Student: What surface of the target does this nanobody cover? The target is a DUF7832 domain-containing protein from Planctomycetes bacterium SV_7m_r.

Target sequence: MSDVQVYDKAKWHFEGRFPKGLPKSCAFTHGGFLVAWLLRRQFISERCIRDHSDAFDAFNDGKKSAGELYQSLDGVLESEMLTDHARRFASDYIEESYLEDYEMLFEDMFPKVYDVPDNAEHLEMACEMLDTIYSEWLEEDGG

Starting binder: DVQLVESGGGLVQPGGSLRLSCAASESLSSISLMAWYRQGPGEQRELVAVIASSEVALYADSVKGRFTISRDNAKNMVYLLMSNLRPEDTAVYYCNRLLRDPWGQGTQVTVSS

Predicted starting complex, target first:
């Protein structure tokens, strides 16, 4: 029996220091972008894909945004959702650094990190950030 | 590390235009996000524009509609076309690969009559 490692919960955000007046859906954008990137890289486990196929299909078909996909996953990103390879990257980077990098990417454009629009343009920015970080991780630690 | 060298700054009158260039030491085809920042006298550095490898671009509100970021991956260049310049645009401009690279020397833009 292996321990499940939790990398993010949207609940940590909308029950924490969350801006007054924002919809709770805004707490799902950062994690949604990360899940969408993991999906693009084929880092989501086959079991997770199978168990949530309707949500992943809706996202792939453009019927759900990345934040809406993460809502369909109950706003939780944890180790059993990932391939074995991706767990190494998640432990080395996602757990400790992703949220800080996400915030730095958008902080000069948006006063609050939860104001980042949940759309394809901003998703692409986050995905390209993650591609860069992952490529460097492969060269140094994960290869 | 990627080395980034900014150029193209200078003195320009209000309403004028300048094109800044950023030369990368490594292939831009392996670098997803590129950005321009600026730092005015006594101010903190601020993001001006960012461009993805897909050429999707985002801009700070203060420059939206006046500045255009572009990239030429074959030449390992990133550009910032600045139009309708204002005295408030006076700053040292830096390009950077978002989040991780040391800052270069920058290129000075001065908007003055």
């Amino acid at each position: 029996m292996s321990d499940v490692q939790v990398y993010d919960k949207a609940k940590w955000h909308f029950e924490g220091r969350f801006p007054k007046g924002l919809p709770k859906s805004c707490a799902f954008t950062h994690g949604g972008f990360l899940v969408a990137w993991l999906l693009r890289r084929q880092f989501i486990s086959e079991r997770c894909i199978r168990d949530h196929s309707d949500a992943f299909d809706a996202f792939n078909d453009g019927k759900k945004s990345a934040g809406e996909l993460y809502q369909s996953l109950d706003g939780v990103l944890e180790s059993e959702m990932l391939t074995d390879h991706a767990r190494r990257f998640a432990s080395d980077y996602i757990e400790e650094s992703y949220l800080e990098d996400y915030e730095m990417l958008f902080e000069d454009m948006f006063p609050k990190v939860y104001d980042v629009p949940d759309n394809a343009e901003h998703l692409e920015m986050a995905c390209e950030m993650l591609d860069t970080i992952y490529s460097e991780w492969l060269e140094e630690d994960g290869g | 590390d990627v080395q980034l060298v900014e150029s193209g700054g200078g003195l320009v009158q209000p309403g004028g235009s300048l094109r800044l260039s950023c030369a990368a030491s490594e292939s831009l085809s392996s670098i997803s996000l590129m950005a321009w920042y600026r730092q005015g006298p006594g101010e903190q550095r601020e993001l001006v524009a960012v461009i993805a490898s897909s050429e999707v671009a985002l801009y700070a509100d203060s420059v939206k509609g006046r500045f255009t970021i572009s990239r030429d991956n074959a030449k390992n260049m990133v550009y910032l076309l600045m139009s309708n310049l204002r005295p408030e645009d006076t700053a040292v401009y830096y390009c950077n690969r978002l989040l991780r690279d040391p800052w270069g020397q920058g290129t000075q833009v001065t908007v003055s009559s």

Tutor: It covers a helical face where methionines and a leucine lie among acidic side chains. The structures and binding changes here are all computed, not measured. Numbering runs sequentially along each chain, with no antibody scheme. The binder residues we discuss go up to 100, and the target's start at 101. Each round mutates the template, the best design so far.

Student: After A57V and R100V in the first round, does binding go down?

Tutor: Ala57 in CDR2 grazes target Met125, and Arg100 in CDR3 grazes Ile133 and Glu136. Predicted binding stays about level, so the template is unchanged. Both valines make only marginal contact, which suggests little is gained or lost.

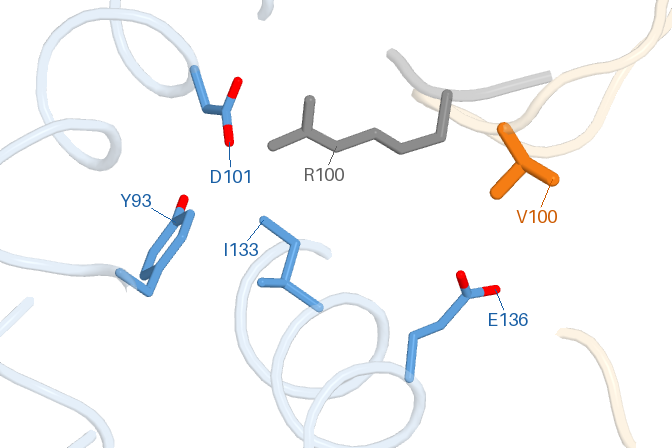
R100V near target Asp101, Ile133 and Glu136, with the old side chain gray, the new one orange and target residues blue. Throughout, dashed lines are the polar contacts of just the one model drawn; a bond that most other predictions lack is treated as absent in the text.

Student: If A52K and S53H were made, would binding suffer?

Tutor: In CDR2, Ala52 rests against target Met125 and Glu128, while Ser53 hydrogen-bonds to Glu128 through backbone and side chain. Binding is predicted to suffer, and the pair is dropped. No reliable pose emerges, but these larger residues may crowd a close contact despite lysine's complementary charge.

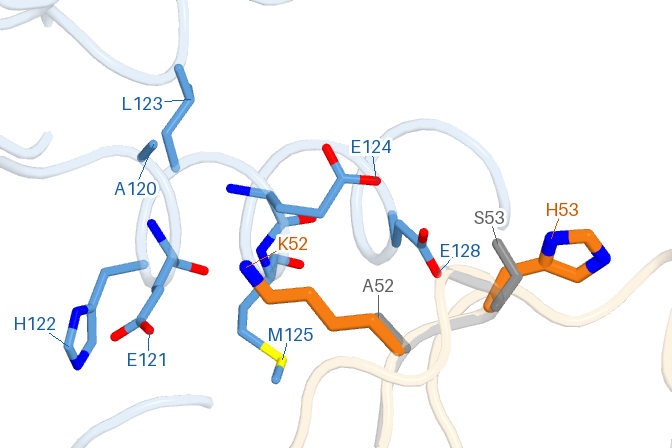
A52K and S53H laid onto the template's pose, near target Glu124, Met125 and Glu128.

Student: Should I prioritize S54P, L58Q and R97L?

Tutor: In CDR2, Ser54 brushes target Glu124 and Glu128, and Leu58 lies against Met109, His122 and Met125. Arg97 in CDR3 forms a salt bridge with Glu136. Deprioritize these, since predicted binding falls. The pose is uncertain, and a polar group on the methionines, a lost charge pair or a proline-constrained loop could each be responsible.

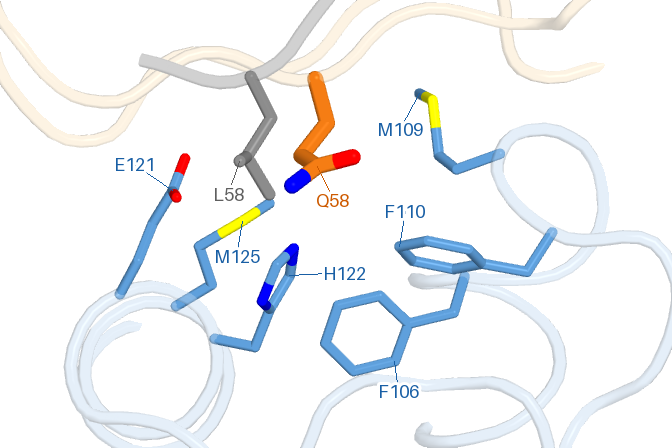
L58Q beside target Met109, His122 and Met125.

Student: Would V50S with S54I hurt how the binder sticks?

Tutor: Val50 in CDR2 meets target Met125, while Ser54 sits at the acidic rim. Yes, it is predicted to hurt, so we keep the template. The model cannot place this variant confidently, but serine plausibly covers methionine less well than hydrophobic valine does.

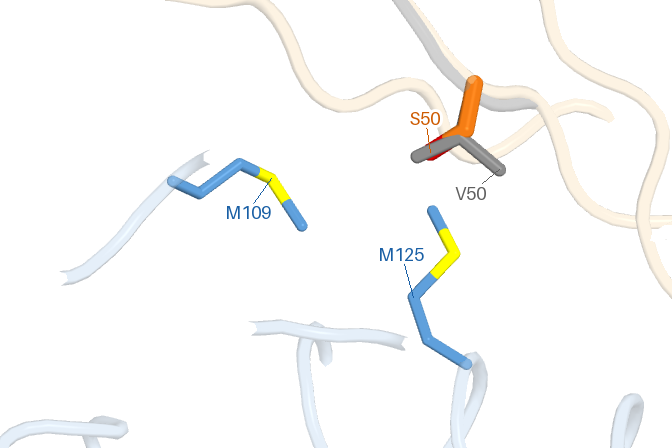
V50S laid onto the template's pose, with target Met109 and Met125.

Student: How would binding shift with S32L and L33F?

Tutor: Both CDR1 residues contact target Glu128, and Leu33 also reaches Met129. Binding is expected to weaken, and neither mutation stays. Without a dependable pose, I can only suggest that there is too little room for both larger side chains.

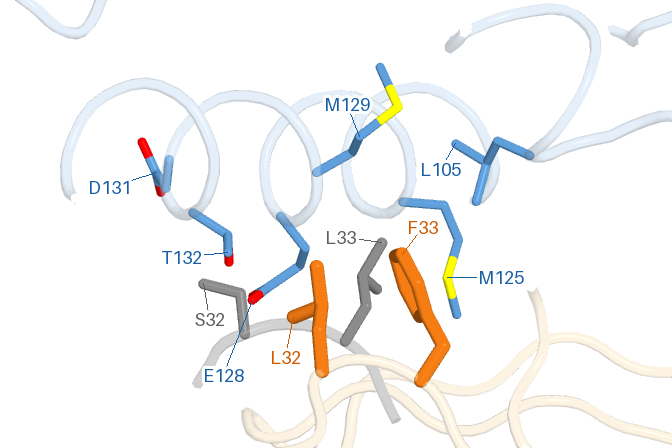
S32L and L33F near target Glu128, Met129 and Thr132.

Student: Does A52T with R100H make the binder stick better?

Tutor: Ala52 sits on target Met125 and Glu128, and Arg100 only skims Ile133 and Glu136. Yes, predicted binding improves, and this becomes the template. Thr52 keeps the same partners, while His100 has no steady contact. Threonine may fill the space more snugly, though the two effects cannot be separated.

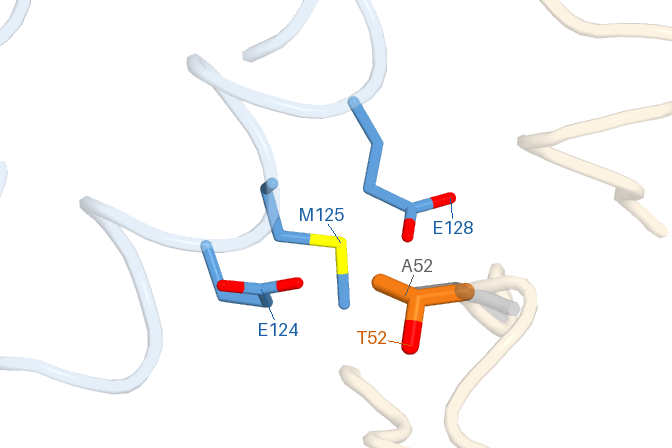
A52T with target Glu124, Met125 and Glu128.

Student: After S53R, does binding go down?

Tutor: Ser53 supplies hydrogen bonds to target Glu128. Yes, modelled binding goes down, so serine stays. Arginine's placement is uncertain, but the result suggests that a short hydroxyl at the proper distance suits this glutamate better than a long, positive side chain.

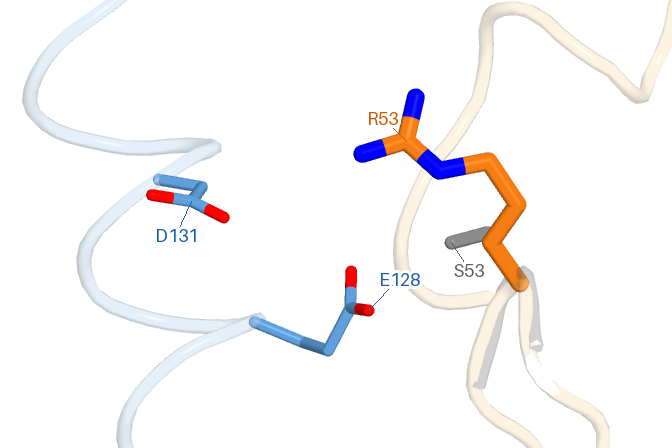
S53R near target Glu128 and Asp131.

Student: If V50I and L99M were made, would binding suffer?

Tutor: Val50 touches target Met125, and Leu99 in CDR3 nestles among Asp101, Met104 and Met129. Binding would suffer, by the prediction, and the template stands. No trustworthy pose results. Both mutations preserve hydrophobicity, so shape probably matters at one or both sites.

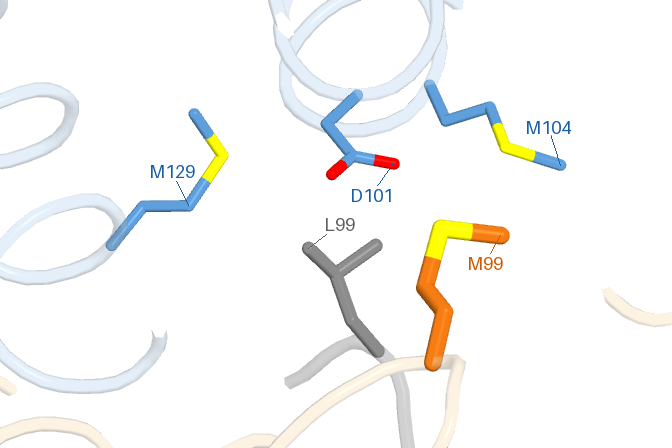
L99M among target Asp101, Met104 and Met129.

Student: Should I prioritize L98F?

Tutor: Leu98 in CDR3 leans on target Leu105 alone. Yes, predicted binding rises greatly, making this the template. Phe98 keeps Leu105 and adds Met104 and Met129. Elsewhere, binder Thr52 gains contact with Glu124, and framework Leu47 stops packing against Asp108. This single mutation earns the credit, probably because its broad ring covers more of the hydrophobic patch and pairs well with methionine sulfur.

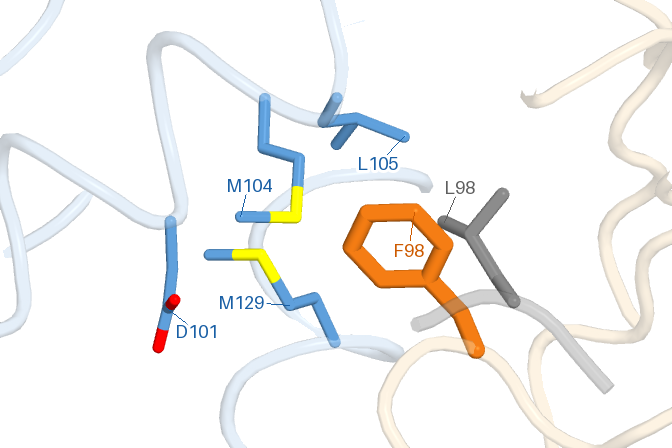
L98F with target Met104, Leu105 and Met129.

Student: Would V56I hurt?

Tutor: Val56 in CDR2 rests on target Glu121 and Met125. No real effect is predicted, so it is not adopted in this round. Ile56 keeps Glu121 and exchanges Met125 for Glu124, apparently an even trade.

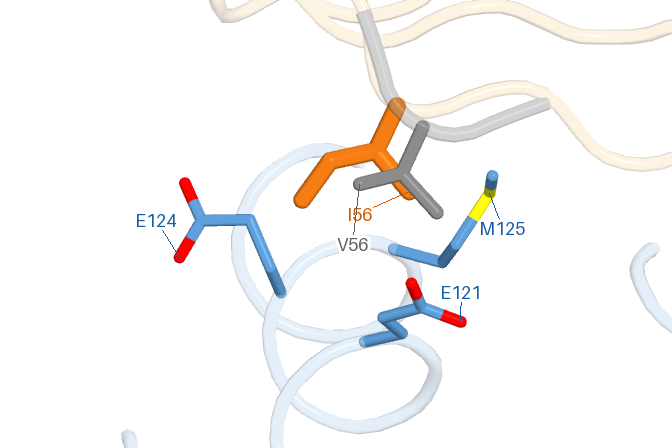
V56I near target Glu121, Glu124 and Met125.

Student: How would binding shift with S32G, S53T and V56I together?

Tutor: Ser32 now only brushes target Glu128 and Thr132, Ser53 hydrogen-bonds to Glu128, and Val56 meets Glu121 and Met125. Binding is expected to strengthen, and all three enter the template. Gly32 stays marginal, and Ile56 makes the same trade. Thr53 keeps the hydrogen bonds while also pressing against Glu128, and binder His100 settles against Glu136. Since V56I alone is neutral, threonine's extra methyl is a plausible contributor, though glycine may help too.

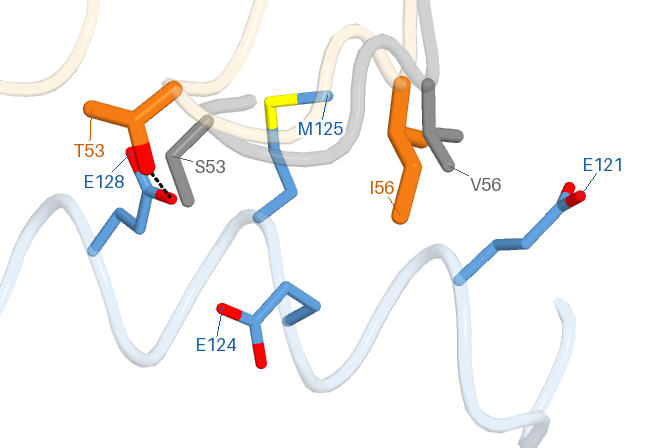
V56I and S53T with target Glu121, Glu124, Met125 and Glu128.

Student: Does T52S with S54T make it stick better?

Tutor: Thr52 lies against target Met125 and Glu128, and Ser54 skims Glu124 and Glu128. No, computed binding stays roughly the same, as does the template. Both new residues touch only lightly. Binder Ile56 shifts from Glu124 to Met125, while Leu58 loses His122 and His100 loses its packing with Glu136. These contacts do not explain why binding holds.

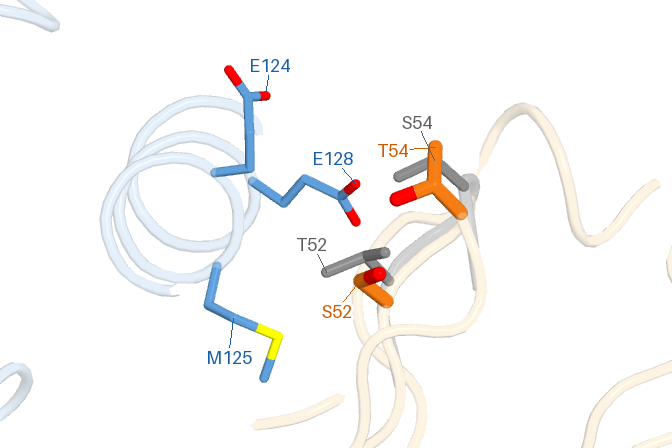
T52S and S54T near target Glu124, Met125 and Glu128.

Student: After G32N and T53Y, does binding go down?

Tutor: Gly32 grazes target Glu128 and Thr132, while Thr53 holds Glu128 through hydrogen bonds and packing. Yes, predicted binding drops, and both are discarded. Asn32 gains contact with Glu128, but Tyr53 retains only the backbone bond. Binder His100 loses Glu136, although Leu47 gains a backbone bond to Asp108. Tyrosine's hydroxyl probably sits too far out to replace threonine's.

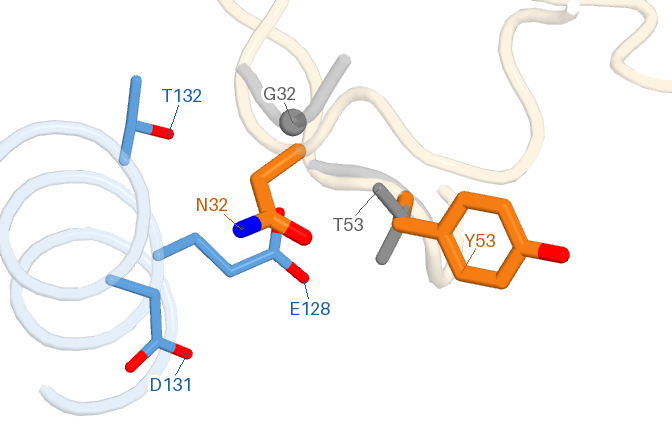
G32N and T53Y with target Glu128, Asp131 and Thr132.

Student: If T53S, I56V and H100R were made, would binding suffer?

Tutor: Thr53 and His100 each combine hydrogen bonding with packing, on target Glu128 and Glu136 respectively, and Ile56 contacts Glu121 and Glu124. Yes, modelled binding suffers, so the template holds. Ser53 keeps its bonds without the packing, Val56 keeps only Glu121, and Arg100 forms a salt bridge with Glu136. Binder Leu33 and Thr52 gain contacts, but Leu99 loses Asp101 and Met129, and framework Glu46 approaches the like-charged Asp108. Lost packing may outweigh the new bridge.

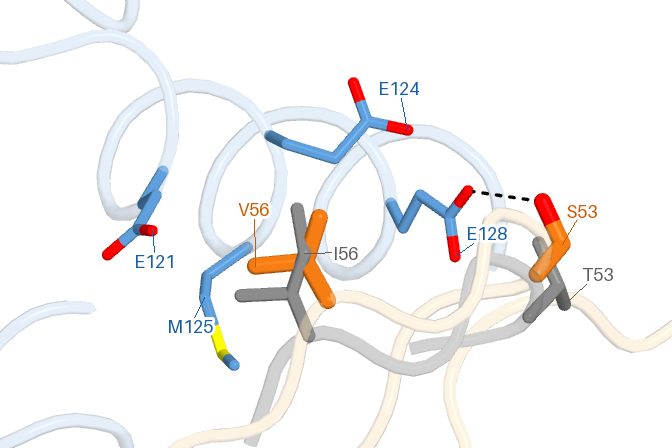
I56V and T53S near target Glu121, Glu124 and Glu128.

Student: Should I prioritize L33R with F98I?

Tutor: Leu33 covers target Met125, Glu128 and Met129, and Phe98 covers Met104, Leu105 and Met129. No, set them aside, as predicted binding falls sharply. There is no reliable pose, but putting a charge among methionines and removing the ring could both disrupt the hydrophobic center.

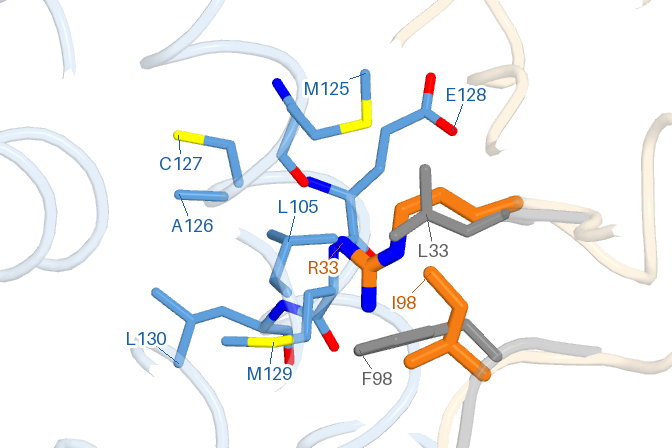
L33R and F98I laid onto the template's pose, with target Leu105, Met125, Glu128 and Met129.

Student: Would T52N, L58Y and F98L hurt?

Tutor: Thr52 meets target Met125 and Glu128, Leu58 fits among Phe106, Met109, His122 and Met125, and Phe98 spans Met104, Leu105 and Met129. They are predicted to hurt badly, and none is kept. The geometry is unresolved. Losing the ring likely matters, and tyrosine's bulk or asparagine's polarity may add to the cost.

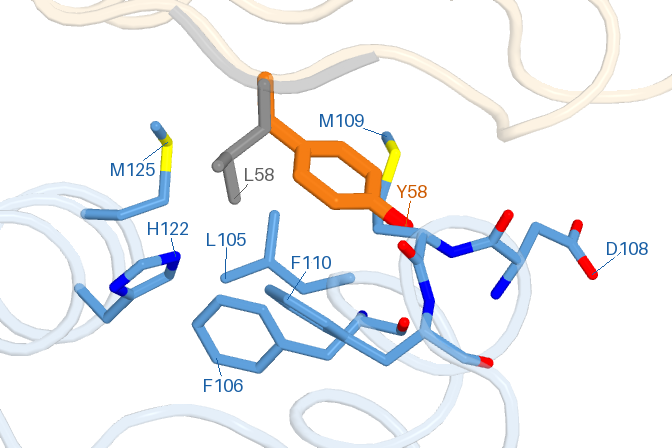
L58Y laid onto the template's pose, among target Phe106, Met109, His122 and Met125.

Student: How would binding shift with I31L and S54T?

Tutor: Ile31 in CDR1 just reaches target Thr132, and Ser54 brushes Glu124 and Glu128. Binding is predicted to strengthen, so both join the template. Leu31 still only grazes Thr132, Thr54 grazes Glu128, and binder Glu46 moves near Asp108, a potentially repulsive pairing. The contacts leave this gain unexplained.

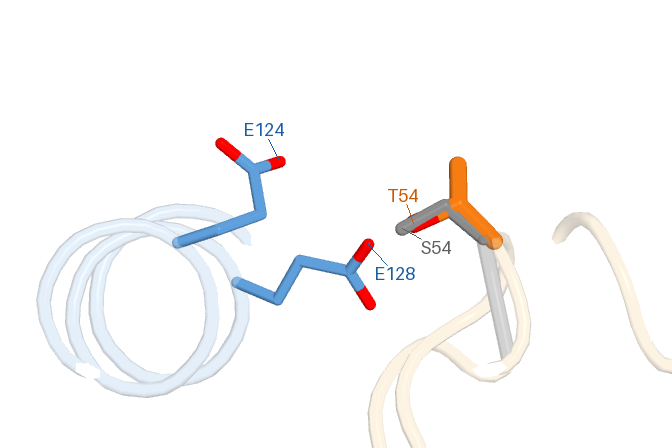
S54T beside target Glu124 and Glu128.

Student: Do T52A, I56V and F98L make it stick better?

Tutor: Thr52 contacts target Met125 and Glu128, Ile56 contacts Glu121 and Glu124, and Phe98 lies across Met104, Leu105 and Met129. No, computed binding is far worse, and the template stays. Ala52 loses Glu128, Val56 trades Glu124 for Met125, Leu98 keeps only Leu105, and binder Leu58 loses Phe110. Given the effect of L98F alone, the missing ring is probably the main cause.

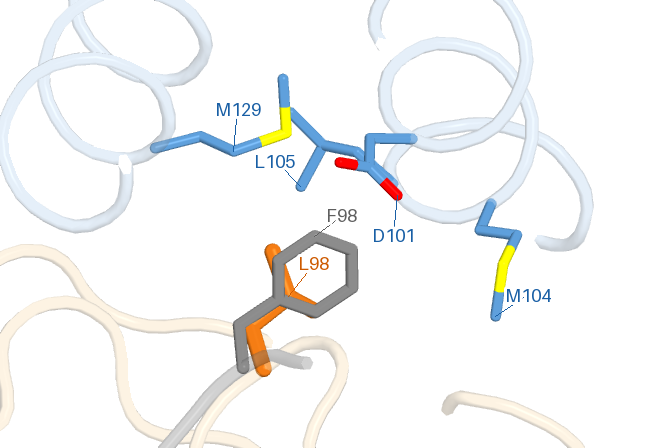
F98L with target Met104, Leu105 and Met129.

Student: Which design is best overall?

Tutor: The template carrying I31L, S32G, A52T, S53T, S54T, V56I, L98F and R100H. It has a confidently modelled interface and is predicted to bind far better than the start.

Final binder: DVQLVESGGGLVQPGGSLRLSCAASESLSSLGLMAWYRQGPGEQRELVAVITTTEIALYADSVKGRFTISRDNAKNMVYLLMSNLRPEDTAVYYCNRFLHDPWGQGTQVTVSS

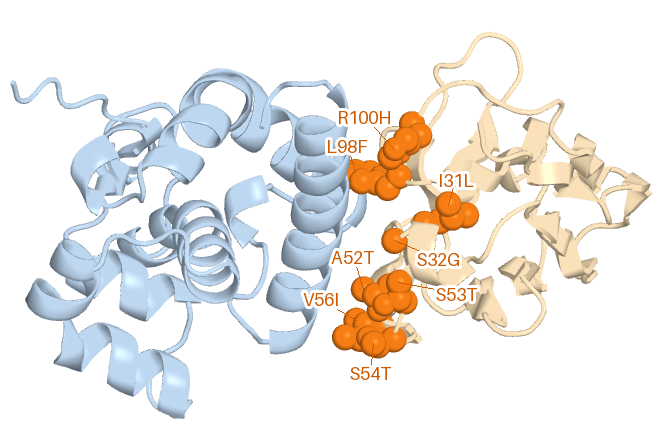
The final complex, with the target pale blue, the binder pale orange and side chains that differ from the start as orange spheres.

Student: What does this target want from a binder?

Tutor: The predictions favor closely fitted hydrophobic cover for its methionine-rich center. The clearest evidence is for binder Phe98, whose ring spans target Met104, Leu105 and Met129. Binder Leu33, Leu47, Val50, Leu58 and Leu99 complete that cover with aliphatic side chains.

Along the acidic edge, they favor a small residue at binder position 52 and a short hydroxyl at 53 to hydrogen-bond with target Glu128, both threonines in the best design. Binder Arg97 and His100 engage Glu136, while framework Ala60 and the backbone of Asp61 meet Asp108.

They disfavor long or bulky residues at 53, even positive ones. Variants with polar replacements at 33, 50 or 58, or without the ring at 98, also fare worse, although those mutations come alongside others. On this acidic surface, the predictions appear to reward fit more than added positive charge.